How does a small antibody domain grip a surface that mixes oily side chains with acidic ones? Burying the first is favorable, but stripping water from the second is costly unless polar partners replace it. That is the problem posed by this site on a DUF6894 domain-containing protein from Alphaproteobacteria. Every structure here, and every gain or loss in binding, is a computed estimate rather than a measurement.

Target: MPKYFIDVAEGTHFIEDEVGTILPDRESGRQVALQSLSDMIKEDLPTGENQTFIATVRDEQGEESYCAKITLSARSSTPLA

Starting nanobody: QVQLVESGGGLVQPGRSLRLSCAASGYTGKFSYTAWYRQAPGKQRELVASILGNFLTVYADSVKGRFTISRDNGKNTVYLQMNSLKPEDTAVYYCNVWAGRYWGQGTQVTVSS

The predicted pose of the binder on its target:
């Protein structure tokens, strides 16, 4: 079963996956990356600031097979009544 | 702040069973992906088993048929049932979420006569 490495970034904070995980195929790597990003955003929802989250899937040869980026862009509107 | 706590390790004889638990605190949501790793003295940390959602489980070849990863529906807890333990299963066992973002402190499993 192939081995994949899933790096994560939140703003300027970067965590390189040095251990890796075994998954049956590239689609499974994509799903682990996407679902992990979803969990991170849910827990680390910003206090109204712009935020960027990136997950990158690499194979054993160092080749990137998938990259997902989620950006929160938010603003408040306060209409006068 | 998320903290992971492993429990259930110990000293057992070959052929016996242990059940490890990985519980989270400081987080009330579900972790979509959780993995168990182990590290024996002088060796690199290696994947033992992982679970993604309720539909994908992966096992290292050395533990297939003996270990079972599972998840508690009511709590954010992941288990590793380890049956037919062998001396080569001796290691510190760690749980991990979010591709290394959070690791537990580890629990020692020793299988010895």
């Amino acid at each position: 079963m192939p081995k994949y490495f899933i790096d994560v970034a939140e703003g300027t904070h970067f965590i390189e996956d040095e251990v890796g995980t075994i998954l049956p195929d590239r689609e499974s790597g994509r799903q682990v990356a996407l679902q992990s990003l979803s969990d991170m955003i849910k827990e680390d929802l910003p206090t109204g600031e712009n935020q960027t989250f990136i997950a990158t899937v690499r194979d054993e040869q160092g080749e990137e097979s998938y990259c997902a980026k989620i950006t929160l862009s938010a603003r408040s509107s306060t209409p006068l009544a | 702040q998320v903290q992971l706590v492993e429990s259930g390790g110990g000293l057992v004889q070959p052929g016996r069973s242990l059940r490890l638990s990985c519980a989270a605190s400081g987080y009330t949501g579900k972790f979509s992906y959780t993995a168990w790793y182990r590290q024996a003295p002088g060796k690199q940390r290696e994947l033992v088993a992982s679970i993604l959602g309720n539909f994908l489980t992966v096992y290292a070849d050395s533990v297939k048929g003996r270990f079972t990863i599972s998840r508690d529906n009511g709590k954010n807890t992941v288990y590793l049932q380890m049956n037919s333990l062998k001396p080569e299963d001796t290691a510190v066992y760690y749980c991990n979420v979010w591709a290394g973002r959070y690791w537990g402190q580890g629990t020692q499993v020793t299988v010895s006569s």

Numbering runs sequentially along each chain, not by an antibody scheme. All mutations are in the binder, and each mutant is compared with the current lead, initially the starting nanobody.

## Mutant 1

Is the CDR1 pair G29Y and Y33W enhancing, neutral or detrimental?

Prediction: Strongly detrimental. Binder G29 has no steady contact, while Y33 hydrogen-bonds to target T21 and rests against V32. Tryptophan is bulkier and lacks the hydroxyl, which may matter, but the mutant has no reliable pose to inspect.

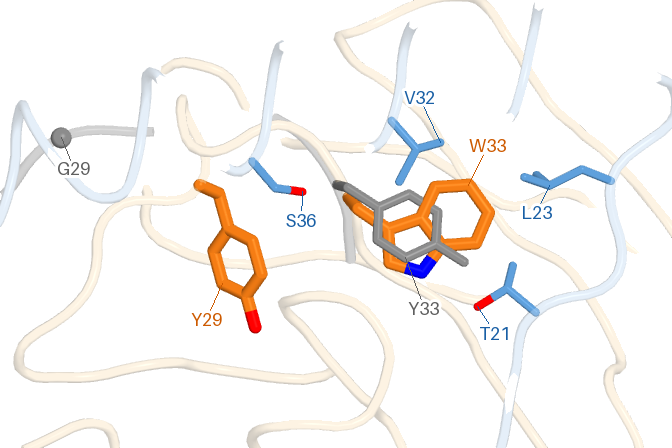
Y33W and G29Y with target T21, L23, V32 and S36; old side chains are gray, new ones orange and target residues blue. The close-ups each come from a single predicted structure, whose polar contacts are dashed; the text follows the consensus of the predictions, so the two can differ.

## Mutant 2

Where does G29Y with Y102R, in CDR3, belong: stronger binder, weaker binder or no change?

Prediction: Weaker binder. Neither original residue holds the target steadily, and the mutant's placement is uncertain, so contacts cannot explain the loss.

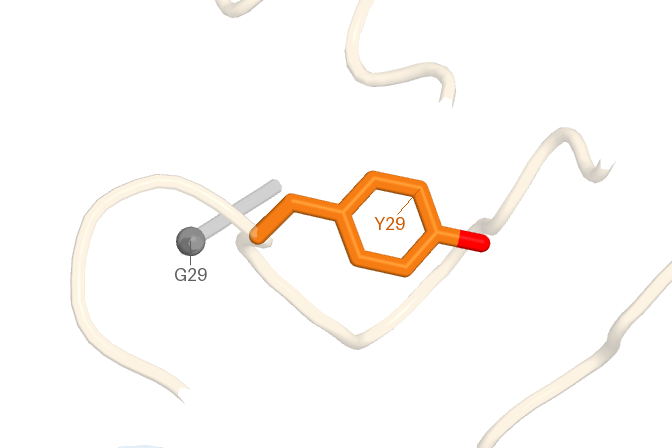
G29Y, laid onto the earlier design's pose, with no target residue close enough to draw.

## Mutant 3

Could A99L and Y102R, both in CDR3, weaken the interaction?

Prediction: Unlikely; they should strengthen it. Binder A99 reaches only target I6, whereas leucine also meets V8, S36 and M40, plausibly filling a largely hydrophobic hollow between strand and helix. Binder R101 gains target M40, although binder W98 loses its contact with S36 and its hydrogen bond to D39. R102 has no steady partner here, so leucine is the likelier contributor. Both mutations enter the current lead.

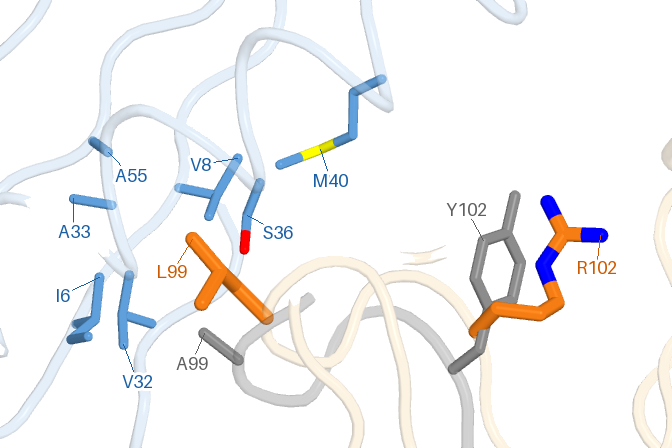
A99L and Y102R with target I6, V8, V32, A33, S36 and M40.

## Mutant 4

Do Y27V in CDR1 and L99Y in CDR3 weaken the interaction?

Prediction: Yes, they weaken it. Binder V27 still touches target E43 and adds a backbone hydrogen bond to it. Y99 keeps target I6 and finds V32, but gives up V8, S36 and M40, suggesting that a flat ring suits this hollow less well than leucine. New contacts elsewhere, including a salt bridge from binder R102 to target D44, apparently do not compensate.

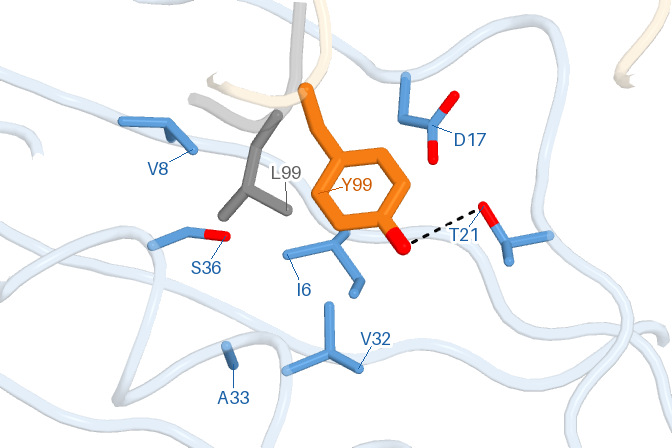
L99Y with target I6, V8, D17, T21, V32, A33 and S36.

## Mutant 5

With Y33F in CDR1 and R101S in CDR3, does binding match, exceed or fall short of the current lead's?

Prediction: It falls far short. No dependable pose emerges. Phenylalanine cannot hydrogen-bond to target T21. Serine can replace neither arginine's salt bridges to target E10 and D44 nor its reach across I15, M40 and F53. Either loss could be responsible.

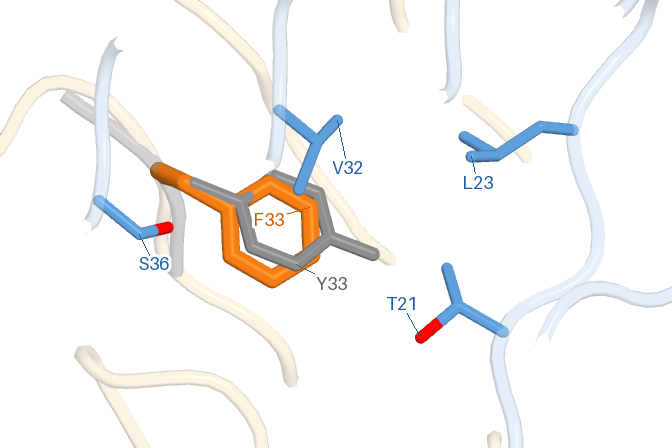
Y33F with target T21, L23, V32 and S36.

## Mutant 6

How would you classify Y27F with Y33Q in CDR1: enhancing, neutral or detrimental?

Prediction: Strongly detrimental. The complex cannot be placed with confidence. Binder position 27 keeps the ring that lay against target E43 but loses its hydroxyl. Glutamine at 33 can hydrogen-bond, yet probably cannot reproduce tyrosine's combined fit to target T21 and V32.

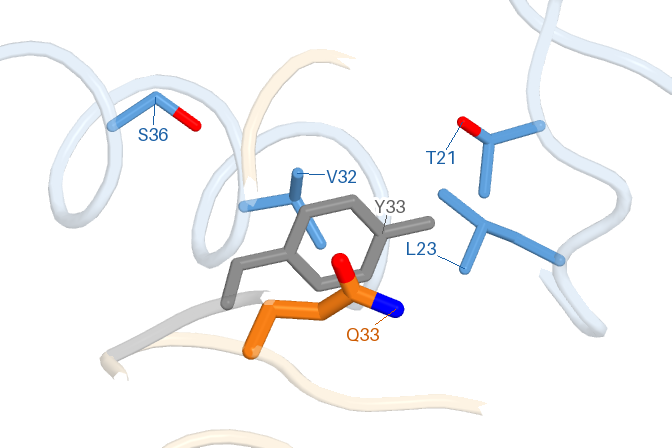
Y33Q with target T21, L23, V32 and S36.

## Mutant 7

Which bin takes F31I in CDR1 with W98H in CDR3: stronger, weaker or unchanged?

Prediction: Stronger binder. Binder position 31 only grazes target D39, before and after. H98 keeps tryptophan's contacts with target M40 and E43, adds D39 and hydrogen-bonds to E43; a small polar ring may suit these acidic neighbors better. Binder V2 and Y27 gain hydrogen bonds to the same helix, while Y37 loses one to target G20. The pair carries forward, its credit undivided.

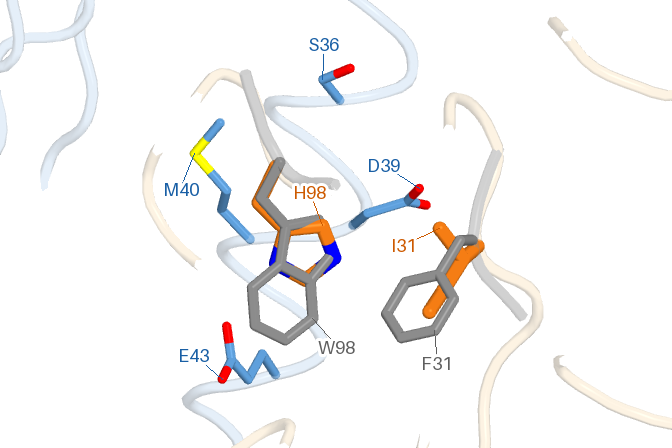
W98H and F31I with target S36, D39, M40 and E43.

## Mutant 8

Could Y33R in CDR1 and S50R in CDR2 weaken the interaction?

Prediction: Yes, probably by a wide margin. Binder Y33 hydrogen-bonds to target T21, which S50 just brushes. Two long, positive side chains may crowd this uncharged spot, though without a trustworthy pose that remains an inference.

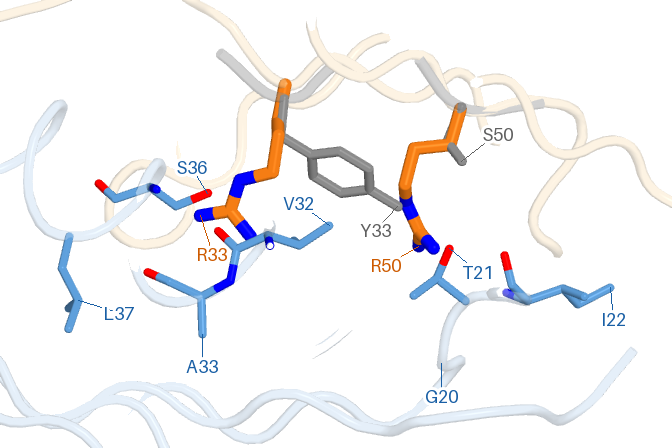
Y33R and S50R, laid onto the earlier design's pose, with target G20, T21, I22, V32 and S36.

## Mutant 9

Is the interaction weakened by L52E in CDR2 with H98M in CDR3?

Prediction: Yes, greatly. Binder M98 touches the same target residues as histidine, D39, M40 and E43, but loses the hydrogen bond to E43. Binder E52 trades target Q31 for Q35 and sets a charge against hydrophobic V32. Both changes look costly, despite a new hydrogen bond from binder Y27 to target D39.

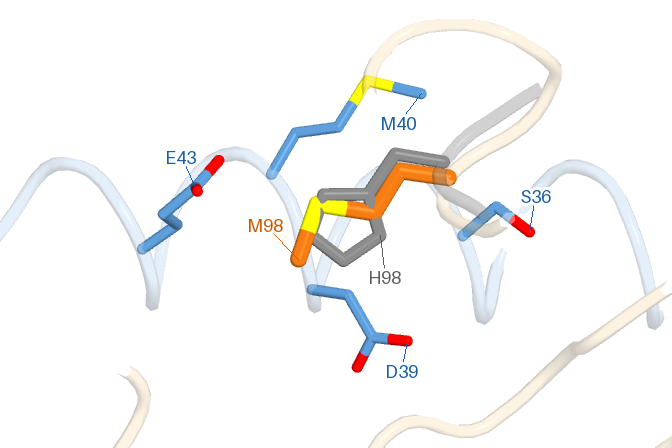
H98M with target S36, D39, M40 and E43.

## Mutant 10

Does the CDR3 mutant L99V with R102Y retain, exceed or fall short of the current lead's binding?

Prediction: It falls well short. The pose becomes uncertain. Valine may be too short to span target I6, V8, S36 and M40 as leucine does. Tyrosine cannot keep the salt bridge that binder R102 by now makes with target E43.

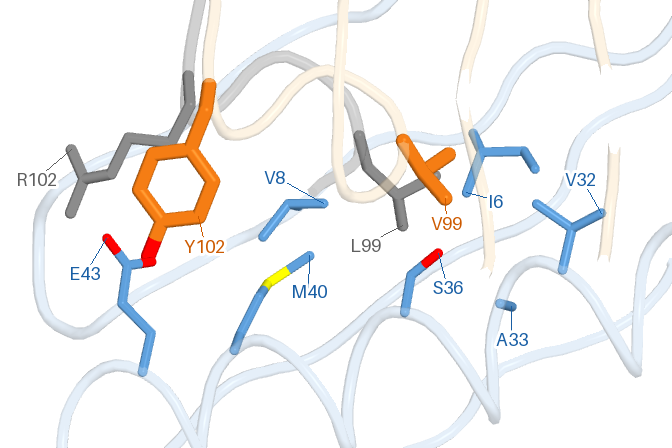
L99V and R102Y, laid onto the earlier design's pose, with target I6, V8, S36, M40 and E43.

## Mutant 11

Enhancing, neutral or detrimental: what are Y27L and I31P in CDR1?

Prediction: Strongly detrimental. In the current lead, binder Y27 lies along target D39, K42 and E43 and hydrogen-bonds to the D39 backbone. Leucine has neither ring nor hydroxyl, and proline may distort the loop at a position that hardly meets the target. No credible pose is available to tell these effects apart.

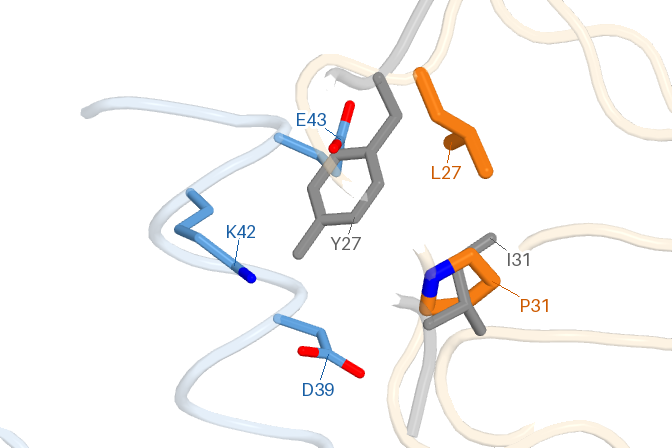
Y27L and I31P with target D39, K42 and E43.

## Mutant 12

Sort I31V in CDR1 with L56A in CDR2: stronger binder, weaker binder or no change?

Prediction: Weaker binder. Binder V31 skims target D39 just as isoleucine does, but A56 loses leucine's contact with target P24. That lost hydrophobic contact is the more visible cost, even though binder Y37 regains its hydrogen bond to the target G20 backbone.

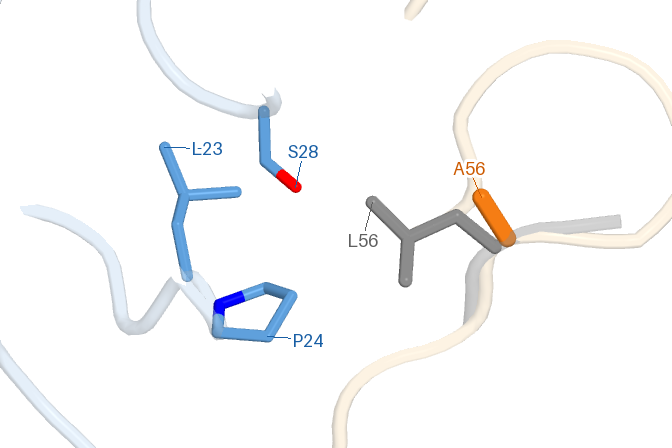
L56A with target L23, P24 and S28.

## Mutant 13

Might K30R in CDR1 and V58T in CDR2 weaken the interaction?

Prediction: Unlikely; they should strengthen it. Binder position 30 stays at the fringe of target D39. Threonine is about valine's size, so T58 keeps target M1 and I22 while adding L23 and a hydrogen bond to the I22 backbone. Pairing a hydroxyl with that loop backbone is the likeliest source of the gain. Both mutations join the current lead.

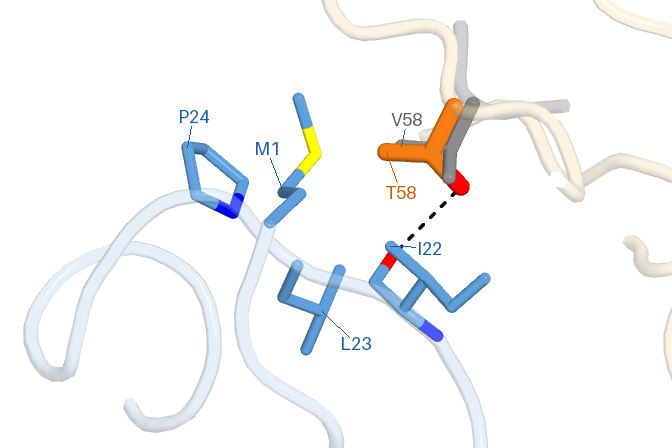
V58T with target M1, I22, L23 and P24.

## Mutant 14

Does G29Y in CDR1 with G53N in CDR2 loosen the complex?

Prediction: Yes, substantially. Binder G29 scarcely reaches target K42, whereas Y29 meets D39, K42 and E43, hydrogen-bonding to E43 and the D39 backbone. Binder N53 adds a hydrogen bond to target Q35, where glycine had no steady contact. However, binder Y27 loses its hold on target D39, and binder V2 its hydrogen bond to E43. The new tyrosine seems to compete with existing contacts.

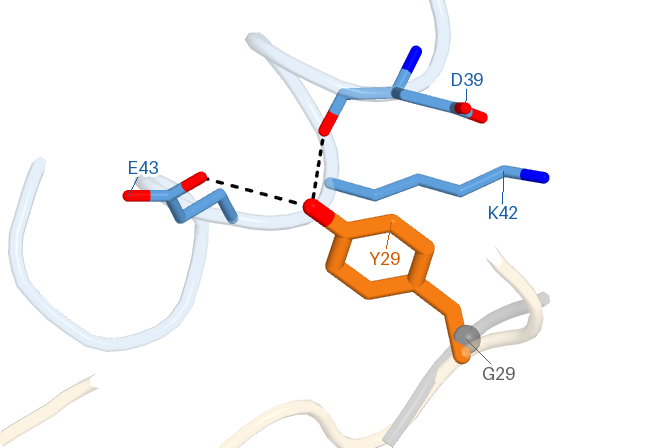
G29Y with target D39, K42 and E43.

## Mutant 15

Do I31P in CDR1 and R102E in CDR3 leave binding level with, above or below the current lead's?

Prediction: Far below. Glutamate replaces binder R102's salt bridge to target E43 with probable repulsion, and proline may again strain CDR1. The model settles on no reliable arrangement, so neither explanation is confirmed.

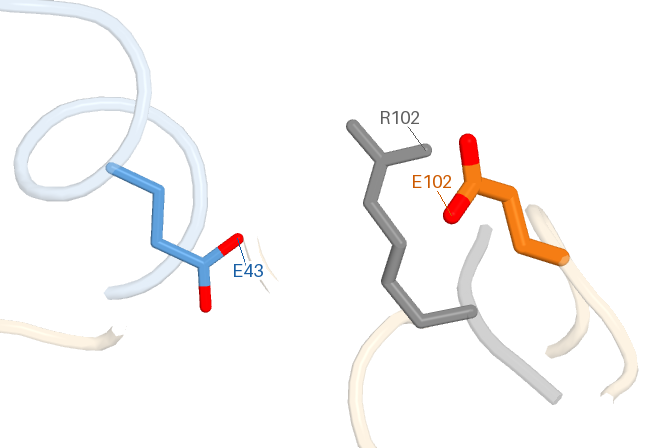
R102E with target E43.

## Mutant 16

Would you call G29Y in CDR1 with T57I in CDR2 enhancing, neutral or detrimental?

Prediction: Strongly detrimental. Binder position 57 has no steady contact either way. Y29 again settles on target D39, K42 and E43, and binder V2 and Y27 lose the same bonds as before, despite added CDR2 contacts with target Q35 and S28. Every G29Y mutant fares worse, which casts suspicion on it, although it is never tested alone.

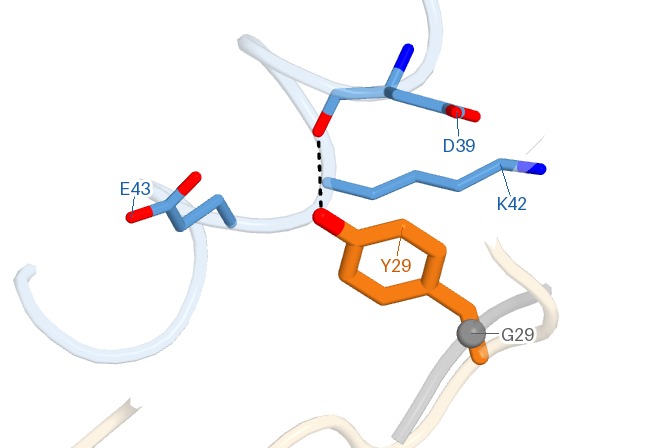
G29Y with target D39, K42 and E43.

## Mutant 17

Stronger, weaker or unchanged: where does Y27L in CDR1 with G100A in CDR3 fall?

Prediction: Much weaker, with no convincing pose. Leucine again removes the tyrosine that spans target D39, K42 and E43. Binder G100 only brushes target I15, but alanine could restrict the loop between L99 and R101, so the blame cannot be assigned.

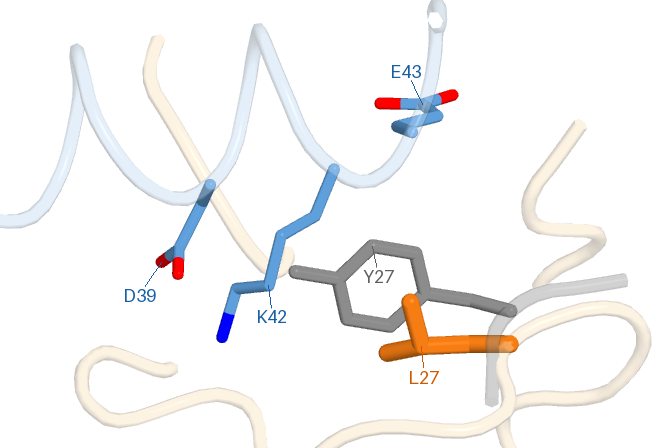
Y27L with target D39, K42 and E43.

## Mutant 18

Could S32Y in CDR1 and Y59L in CDR2 weaken the interaction?

Prediction: Yes, most likely severely. Binder Y32 gains target Q31 and V32, hydrogen-bonds to Q31, and keeps both the Q35 contact and its backbone bond to D39. Yet serine's side-chain bond to D39 disappears. Binder L59 loses tyrosine's faint contact with target I22. Binder T58 also lets go of target M1 and L23, and binder R101 of F53, hinting that the binder shifts to accommodate the changes.

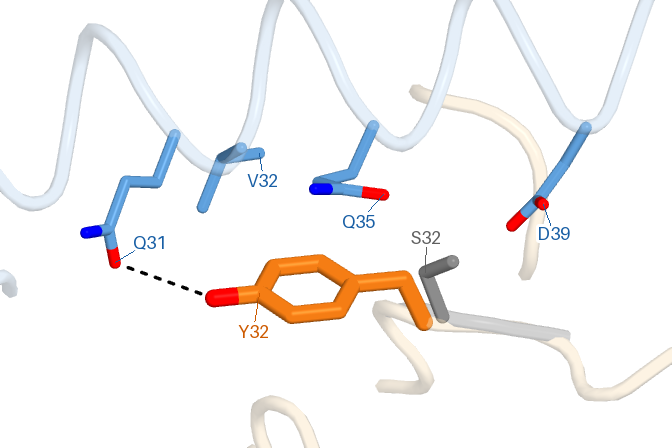
S32Y with target Q31, V32, Q35 and D39.

## What this target wants

Mutant 13 is the best design overall, carrying K30R, F31I, V58T, W98H, A99L and Y102R. It is predicted to bind far better than the start, with a confidently modelled interface.

Final nanobody: QVQLVESGGGLVQPGRSLRLSCAASGYTGRISYTAWYRQAPGKQRELVASILGNFLTTYADSVKGRFTISRDNGKNTVYLQMNSLKPEDTAVYYCNVHLGRRWGQGTQVTVSS

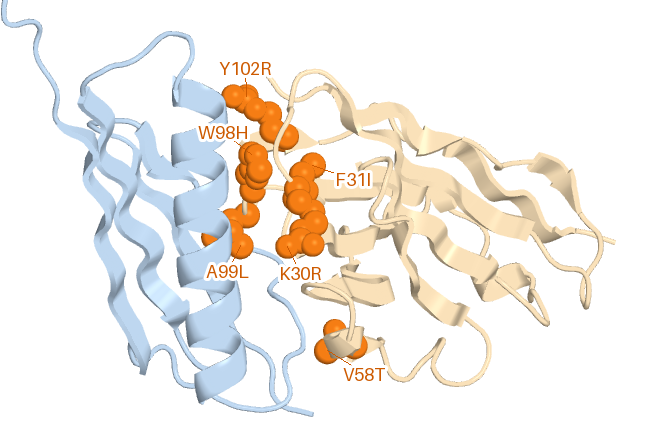
The final complex, target pale blue and binder pale orange, with side chains that differ from the start as orange spheres.

The predictions favor leucine at binder position 99 for the hollow formed by target I6, V8, S36 and M40. Around it they favor polar and positive partners for the target's acids: binder H98 and R102 for E43, R101 for E10, E43 and D44, and a small S32 for D39. Tyrosines suit binder positions 27 and 33, where each combines ring contact with a hydrogen bond, to target D39 and T21 respectively. Along the target loop from V19 to P24, binder Y37, L47 and L56 supply nonpolar contact and T58 a hydroxyl for the backbone, while binder L52 covers V32 on the adjoining helix.

The predictions disfavor replacing either of those key tyrosines, adding bulk at binder positions 29 or 32, proline at 31, and acids at 52 or 102. Because mutations come in pairs, these are tendencies rather than isolated effects. New contacts seem to help most when they leave the existing ones largely intact.